Student: The target is a DNA-binding phage protein from Pseudomonadota, or possibly one domain of it: MTERVDQFLAVDLETGKAVLRNYINATIGFERLAEETGSLSKSLIRMLSPMGHPTASTLFSVLSTAQKAAGVHLAVAASR

The starting binder is this nanobody, numbered sequentially along its chain: QVQLVESGGGLVQAGGSLRLACIASGRTSSIDVMAWFRQAPGKEREFVAAIPWKEPIAYYGESVKGRFTISRDNAKNTVYLQMNRLKPEDTAVYFCAANVRDIGGIINPPNYDFWGQGTQVTVSS

Co-folded model of the target and the binder:
């Protein structure tokens, strides 16, 4: 489960940014996440924008923090 | 309008499995996210799992992560909840819900426009 999502995020930076952006919008939002990480919401939004170039490690760290804060866990959807 | 009909609930012993289904009908092309919630007696509705109609990612509540799997069959307008390693704590009425045009706040029941009648799941020890 965790390994599959980590692999998914690492395959393509644009995909990883999109997944994390969608997760944040669907759960706690950028303002709440910024509070949890000690960051500015604008900085998080820019990092996940097309202009942003976060490392995979940074994406995982932000996702981990967001999942803890929201209590909602991602997984790759079962095949159909 | 969208109508949701759940099935697959029942009585099962702890450690067992059940598979719920939720069939959507009506204006199903407008559905953005389908989700399962559950409500035990005396408790608030709890988020269980959600699956966006067109995204490859599913969302799970902490208490069911690793045991439950949500899946969709878009051709049949159906969402499933495979529930494995069931515990007495999983006993609840399970509701299917659908949201249109907005996936924000997937854990909040008020963000869902359409609801099924619910199906009872009872897990005996």

Tutor: All the structures and effects we discuss come from computation, not from experiment.

Student: How would you describe the impact of the binder mutation Ile106Leu on binding?

Tutor: Negligible, most likely. This CDR3 mutation moves a branch in the side chain while preserving its size and hydrophobicity. Neither version has a reliable placement on the target, so there are no contacts to compare. The starting design remains the running best.

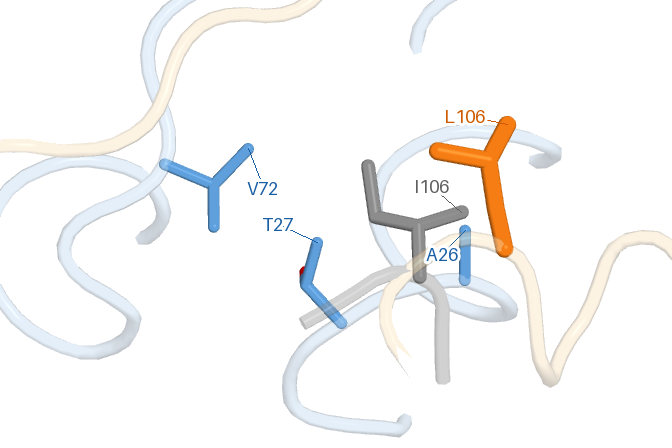
Ile106Leu, with the old side chain in gray, the new one in orange, and target residues Ala26, Thr27 and Val72 in blue. Each close-up shows one of several predicted models, with close polar atoms joined by dashes; the text counts only contacts that most of the models share.

Student: Assuming the Pro56Ile variant were built, would it be expected to beat the running best at binding the target?

Tutor: Probably not; they'd be even. Replacing proline should loosen the CDR2 backbone and add hydrophobic bulk, but the binder's position stays uncertain. Pro56 is kept.

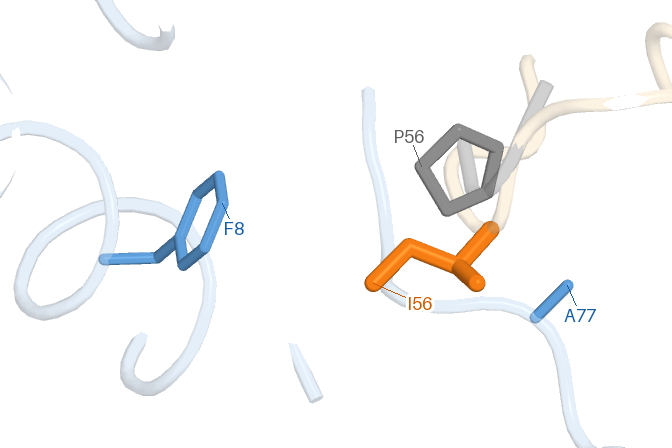
Pro56Ile, shown with target residues Phe8 and Ala77.

Student: How's binding affected by Ala58Arg?

Tutor: Negatively, in the prediction, so Ala58 stays. A long, positively charged side chain may be hard to accommodate at this CDR2 position, though neither design gives a dependable structure to check that against.

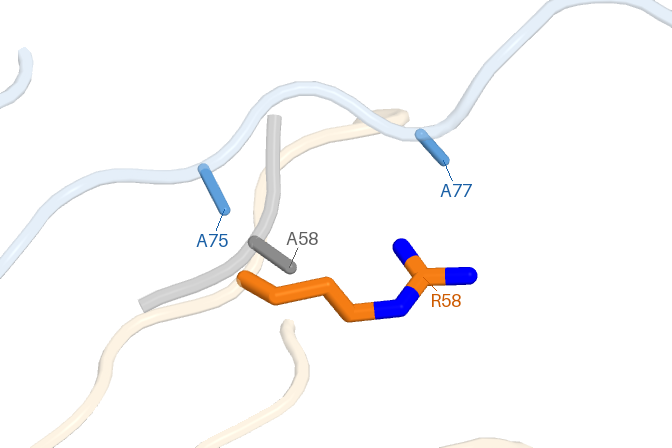
Ala58Arg, shown with target residues Ala75 and Ala77.

Student: What impact does Glu55Gly have on binding?

Tutor: Very little, most likely. Removing this acidic side chain from CDR2 leaves the binding arrangement unresolved, and the mutation is dropped. The tie suggests that the negative charge alone isn't the obstacle.

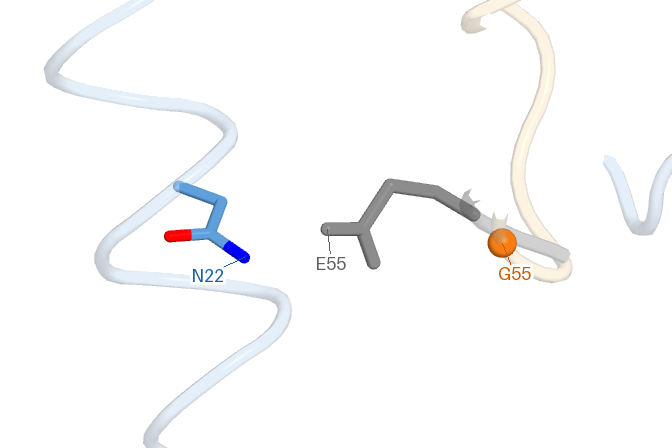
Glu55Gly, shown with target residue Asn22.

Student: Is a Tyr59Asn design predicted to bind better than the running best?

Tutor: No; it would probably fall short. CDR2 trades a large aromatic ring for a small polar amide. Lost hydrophobic surface could be the reason, but there are no trustworthy contacts to confirm it. Tyr59 stays.

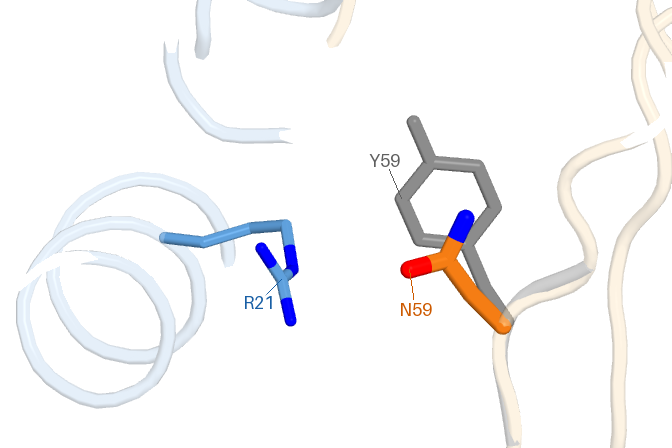
Tyr59Asn, with the old binder laid onto the new pose and target residue Arg21 drawn.

Student: How does Ile103Val affect binding?

Tutor: It doesn't, really, according to the prediction. This CDR3 side chain becomes one carbon smaller, and where the binder sits is as unclear as before. The running best is unchanged.

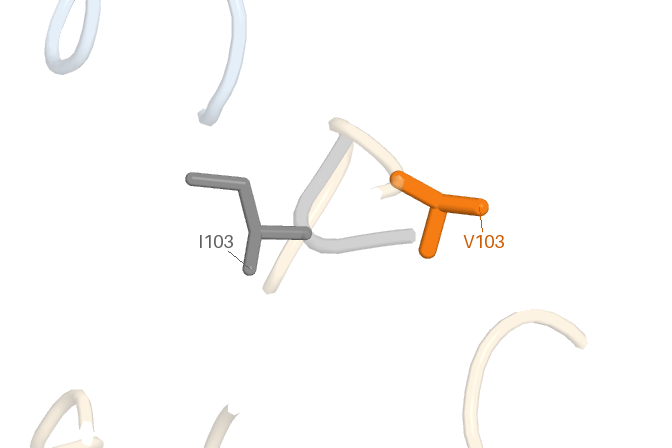
Ile103Val, with no target residue close enough to be drawn.

Student: How would you describe the impact of Tyr59Val?

Tutor: Negative, most likely, so it isn't adopted. Valine is hydrophobic, yet it loses ground as asparagine does. With neither this design nor the start reliably placed, I can only infer that the tyrosine's size or shape matters.

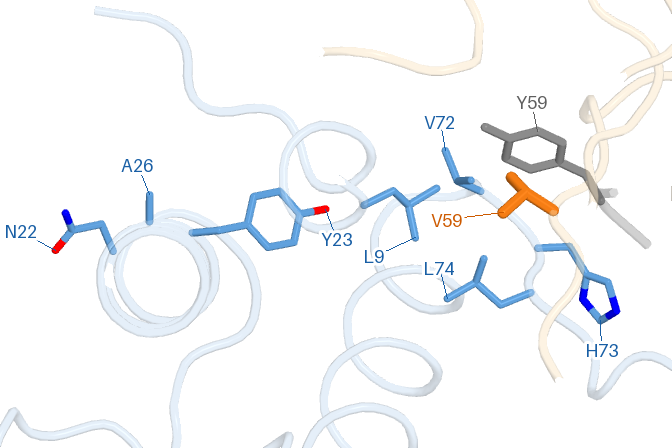
Tyr59Val, shown with target residues including Tyr23, Ala26, Val72 and Leu74.

Student: If Tyr59Gln were built, would it outdo the running best?

Tutor: Probably not; its predicted binding is weaker. Glutamine reaches farther than asparagine but still lacks a broad aromatic face. That is a plausible reason, although the interface remains undefined. We still have the starting design.

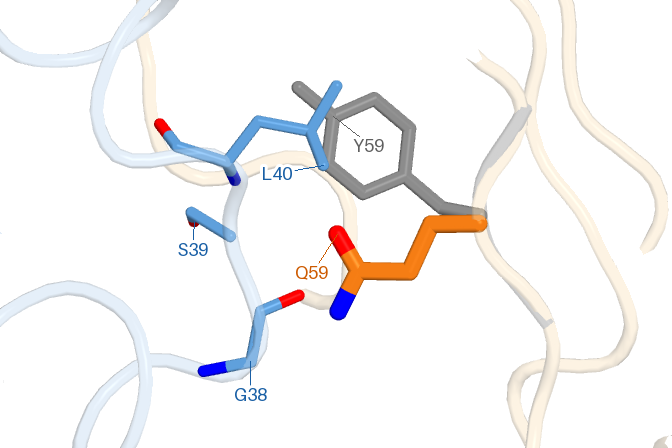
Tyr59Gln, with the old binder laid onto the new pose and target residues Gly38, Ser39 and Leu40 drawn.

Student: How's binding affected by Glu55Tyr?

Tutor: Positively, by prediction, and this becomes the running best. The binder now takes up a well-defined position, with its Tyr55 hydrogen bonding to Asn22 on a target helix. Since glycine here makes no real difference, the gain probably comes from what tyrosine adds: a rigid ring carrying a hydroxyl, which suits an asparagine's amide.

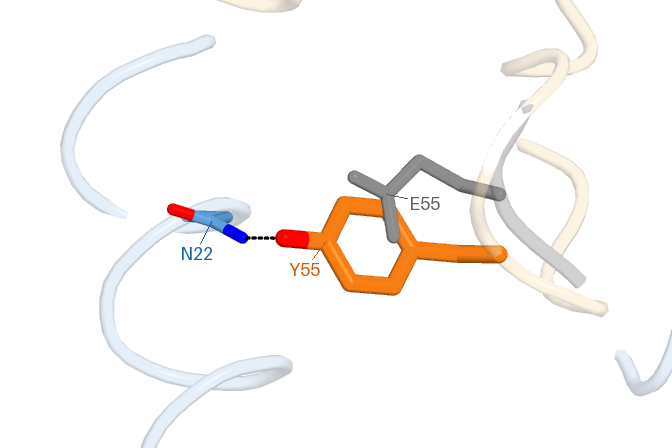
Glu55Tyr, shown with target residue Asn22.

Student: What's the impact of Tyr59His together with Ile107Trp?

Tutor: Strongly negative, most likely, and both are discarded. In the running best, binder Tyr59 rests against target Tyr23, Val72 and Leu74, while Ile107 in CDR3 just grazes target Ala26 and Val72. After the mutations, the binder can no longer be placed reliably. Histidine may be too small and polar for that hydrophobic patch, or tryptophan too bulky for its spot; this design can't separate the two.

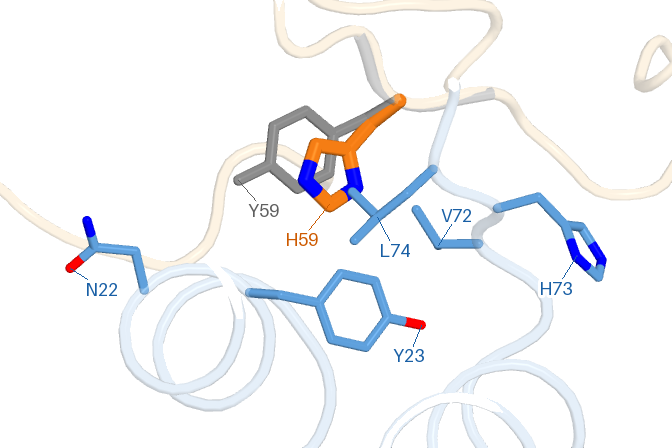
Tyr59His, with the variant laid onto the earlier design's pose and target residues including Tyr23, Val72 and Leu74 drawn.

Student: Assuming the Ile57Phe variant were built, would it beat the running best?

Tutor: Most likely, yes. Ile57 in CDR2 lies against target Phe8, Val19 and Leu74. Phenylalanine keeps those partners and also reaches target Val5, Ala75 and Val76, so the ring seems to fill the hydrophobic space between helices and strand more completely.

Elsewhere, binder Tyr55 settles against target Asn22, binder Ala58 meets target Ala77, and binder Gly105 gains a backbone hydrogen bond with target Ala26. Phe57 is carried forward with Tyr55.

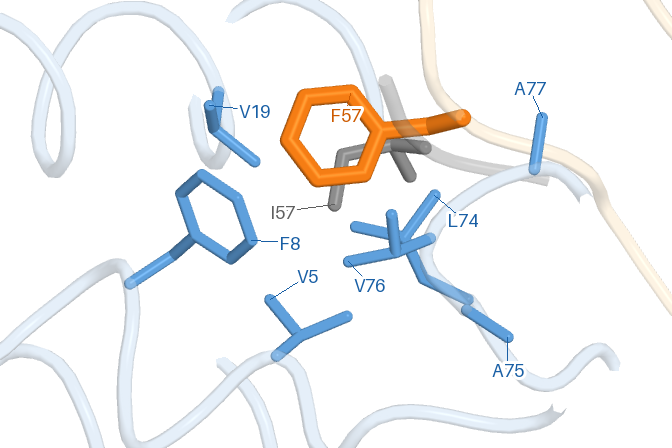
Ile57Phe, shown with target residues including Val5, Phe8, Val19, Leu74, Ala75 and Val76.

Student: How does binding respond to Ile106Thr?

Tutor: It's predicted to weaken. Binder Ile106 nestles against target Ala26, and their backbones share a hydrogen bond. Threonine only brushes that alanine, which also loses its contact with binder Tyr59 and its hydrogen bond with binder Gly105.

Binder Tyr55 does pick up target Val19, and binder Tyr59 gains a hydrogen bond to target Asn22, but these apparently don't compensate. The smaller, more polar residue may seat CDR3 less well, so Ile106 stays.

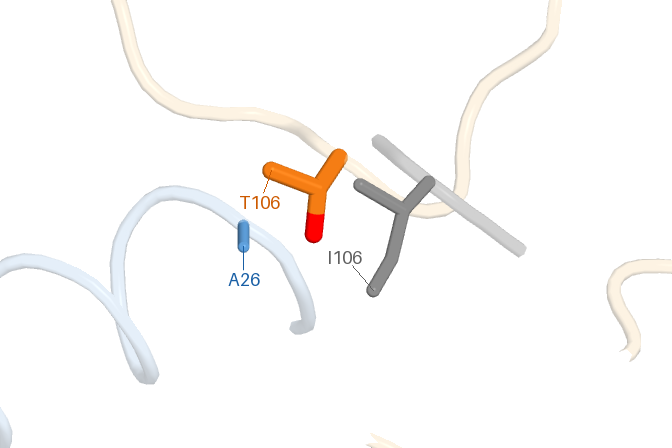
Ile106Thr, shown with target residue Ala26.

Student: How would you describe the impact of Tyr59Ile on binding?

Tutor: Very negative, most likely. Binder Tyr59 now spans target Tyr23, Ala26 and Thr27 around the end of a helix, and Val72 and Leu74 on the strand. With isoleucine, the model finds no dependable arrangement. As with valine, hydrophobicity alone seems insufficient, perhaps because a short, branched side chain can't bridge that distance. Tyr59 is retained.

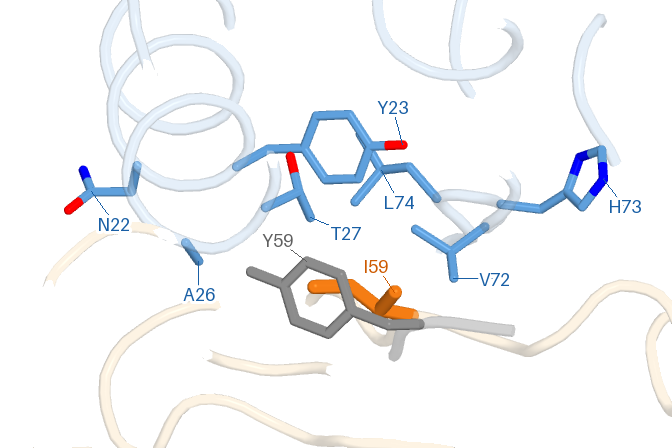
Tyr59Ile, shown with target residues including Tyr23, Ala26, Thr27, Val72 and Leu74.

Student: Would a design with Ile103Leu and Gly104Arg be expected to bind better than the running best?

Tutor: Most likely, yes, and by a wide margin. In CDR3, Ile103 has no consistent partner, whereas Leu103 leans on target Asn22. Binder Arg104 only skims target Asn25 and Ala26, as the glycine does, and binder Ile107 gains contact with target Thr27.

Leucine's shape may fit better, and replacing glycine may stiffen the loop. The modest contact changes don't fully explain so large a gain, and neither mutation can take the credit alone. Both join the running best.

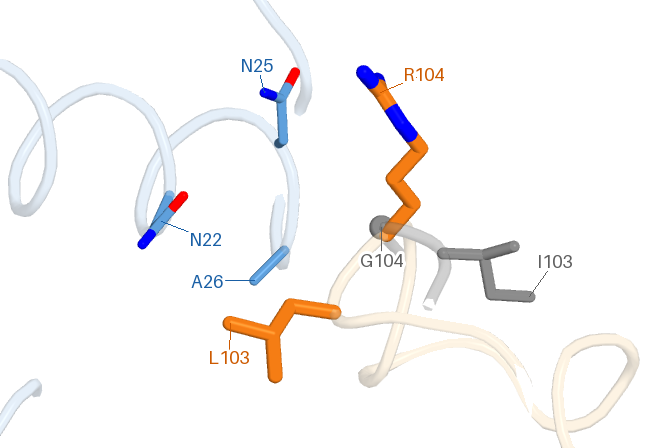
Ile103Leu and Gly104Arg, with the old binder laid onto the new pose and target residues Asn22, Asn25 and Ala26 drawn.

Student: How's binding affected by Pro56Phe with Ala58Ser?

Tutor: Negatively, the model suggests, so neither is kept. Binder positions 56 and 58 retain their backbone hydrogen bonds to target Ala77 and Ala75, respectively. Ser58 still touches target Ala77, and Phe56 adds contact with target Phe8. However, binder Leu103 comes away from target Asn22.

Losing proline's rigidity or putting a hydroxyl in a nonpolar spot might be responsible, but the contacts don't settle it.

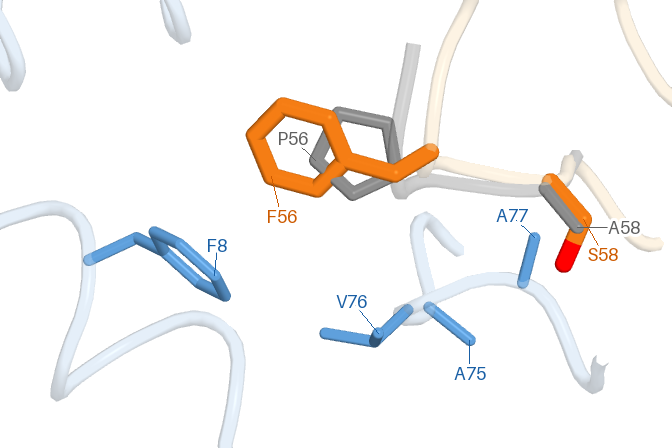
Pro56Phe and Ala58Ser, shown with target residues Phe8, Ala75, Val76 and Ala77.

Student: What impact would you expect from Tyr55Ala?

Tutor: A negative one, most likely. Binder Tyr55 both lies against target Asn22 and hydrogen bonds to it, while alanine makes no lasting contact. Binder Phe57, Ala58 and Leu103 also lose touch with target Val5, Ala77 and Asn22, respectively. The tyrosine seems to help hold its neighbours in place, and it stays.

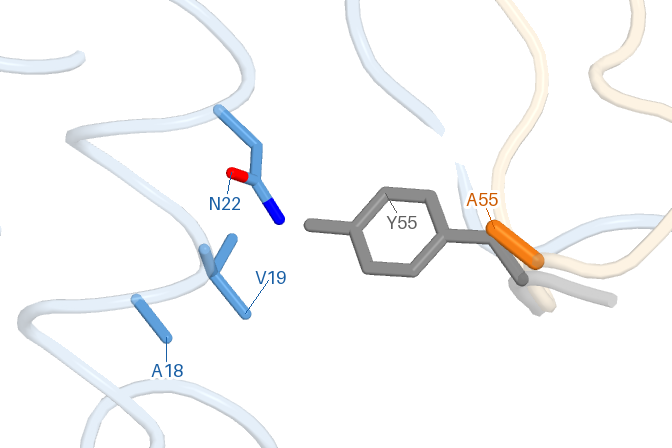
Tyr55Ala, shown with target residues Ala18, Val19 and Asn22.

Student: Assuming Tyr55Phe were built, would it beat the running best?

Tutor: Probably not; it would fall short. The ring still meets target Asn22, but the hydrogen bond disappears with the hydroxyl. Contacts between binder Leu103 and target Asn22, and between binder Ile107 and target Val72, go too. This suggests that the hydroxyl contributes beyond the ring itself, and Tyr55 remains.

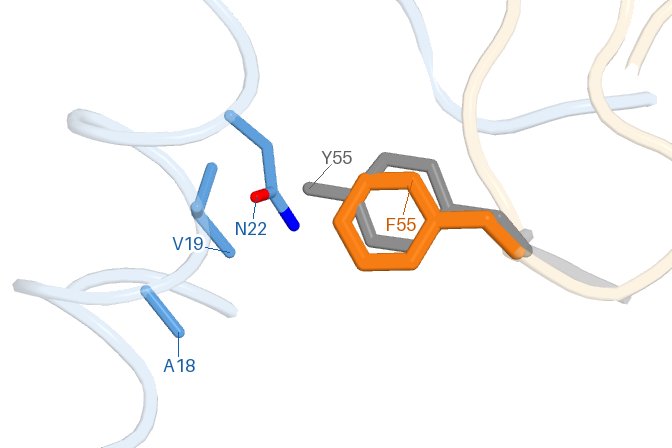
Tyr55Phe, shown with target residues Ala18, Val19 and Asn22.

Student: Which design is best overall?

Tutor: The one carrying Glu55Tyr, Ile57Phe, Ile103Leu and Gly104Arg. It is predicted to bind far better than the start, and its interface is modelled with confidence.

Its sequence is: QVQLVESGGGLVQAGGSLRLACIASGRTSSIDVMAWFRQAPGKEREFVAAIPWKYPFAYYGESVKGRFTISRDNAKNTVYLQMNRLKPEDTAVYFCAANVRDLRGIINPPNYDFWGQGTQVTVSS

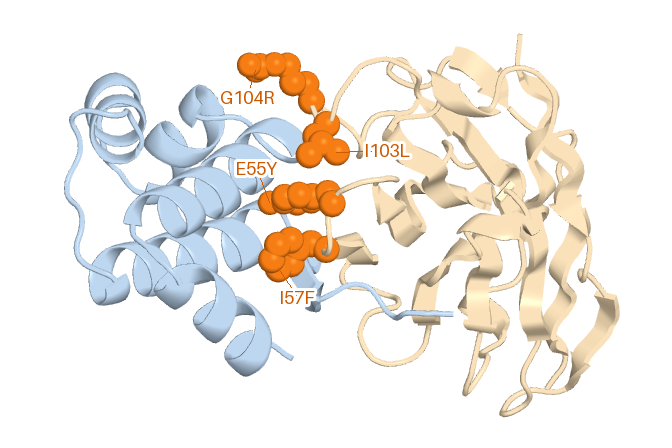
The whole final complex, with the target in pale blue, the binder in pale orange, and side chains that differ from the start as orange spheres.

Student: So what does this target want from a binder?

Tutor: The predictions favor a binder that runs alongside the target's strand and its flanking loop residues. Binder Pro56, Ala58, Tyr60 and Glu62 form backbone hydrogen bonds with target Ala77, Ala75, His73 and Gly71, respectively.

Along that stretch, they favor aromatic side chains in CDR2. Binder position 55 does best with tyrosine, which hydrogen bonds to target Asn22. Position 57 prefers phenylalanine for the hydrophobic surface around target Phe8, Val19 and Leu74. Position 59 prefers tyrosine, bridging target Tyr23, Val72 and Leu74.

In CDR3, they favor Leu103 and Arg104 as a pair, with hydrophobic Ile106 against target Ala26 and Ile107 against target Thr27 and Val72.

They argue against smaller polar or branched replacements for binder Tyr59, removing the ring or hydroxyl of Tyr55, arginine at 58, and threonine at 106. The combinations of Pro56Phe with Ala58Ser and Tyr59His with Ile107Trp are also expected to weaken binding.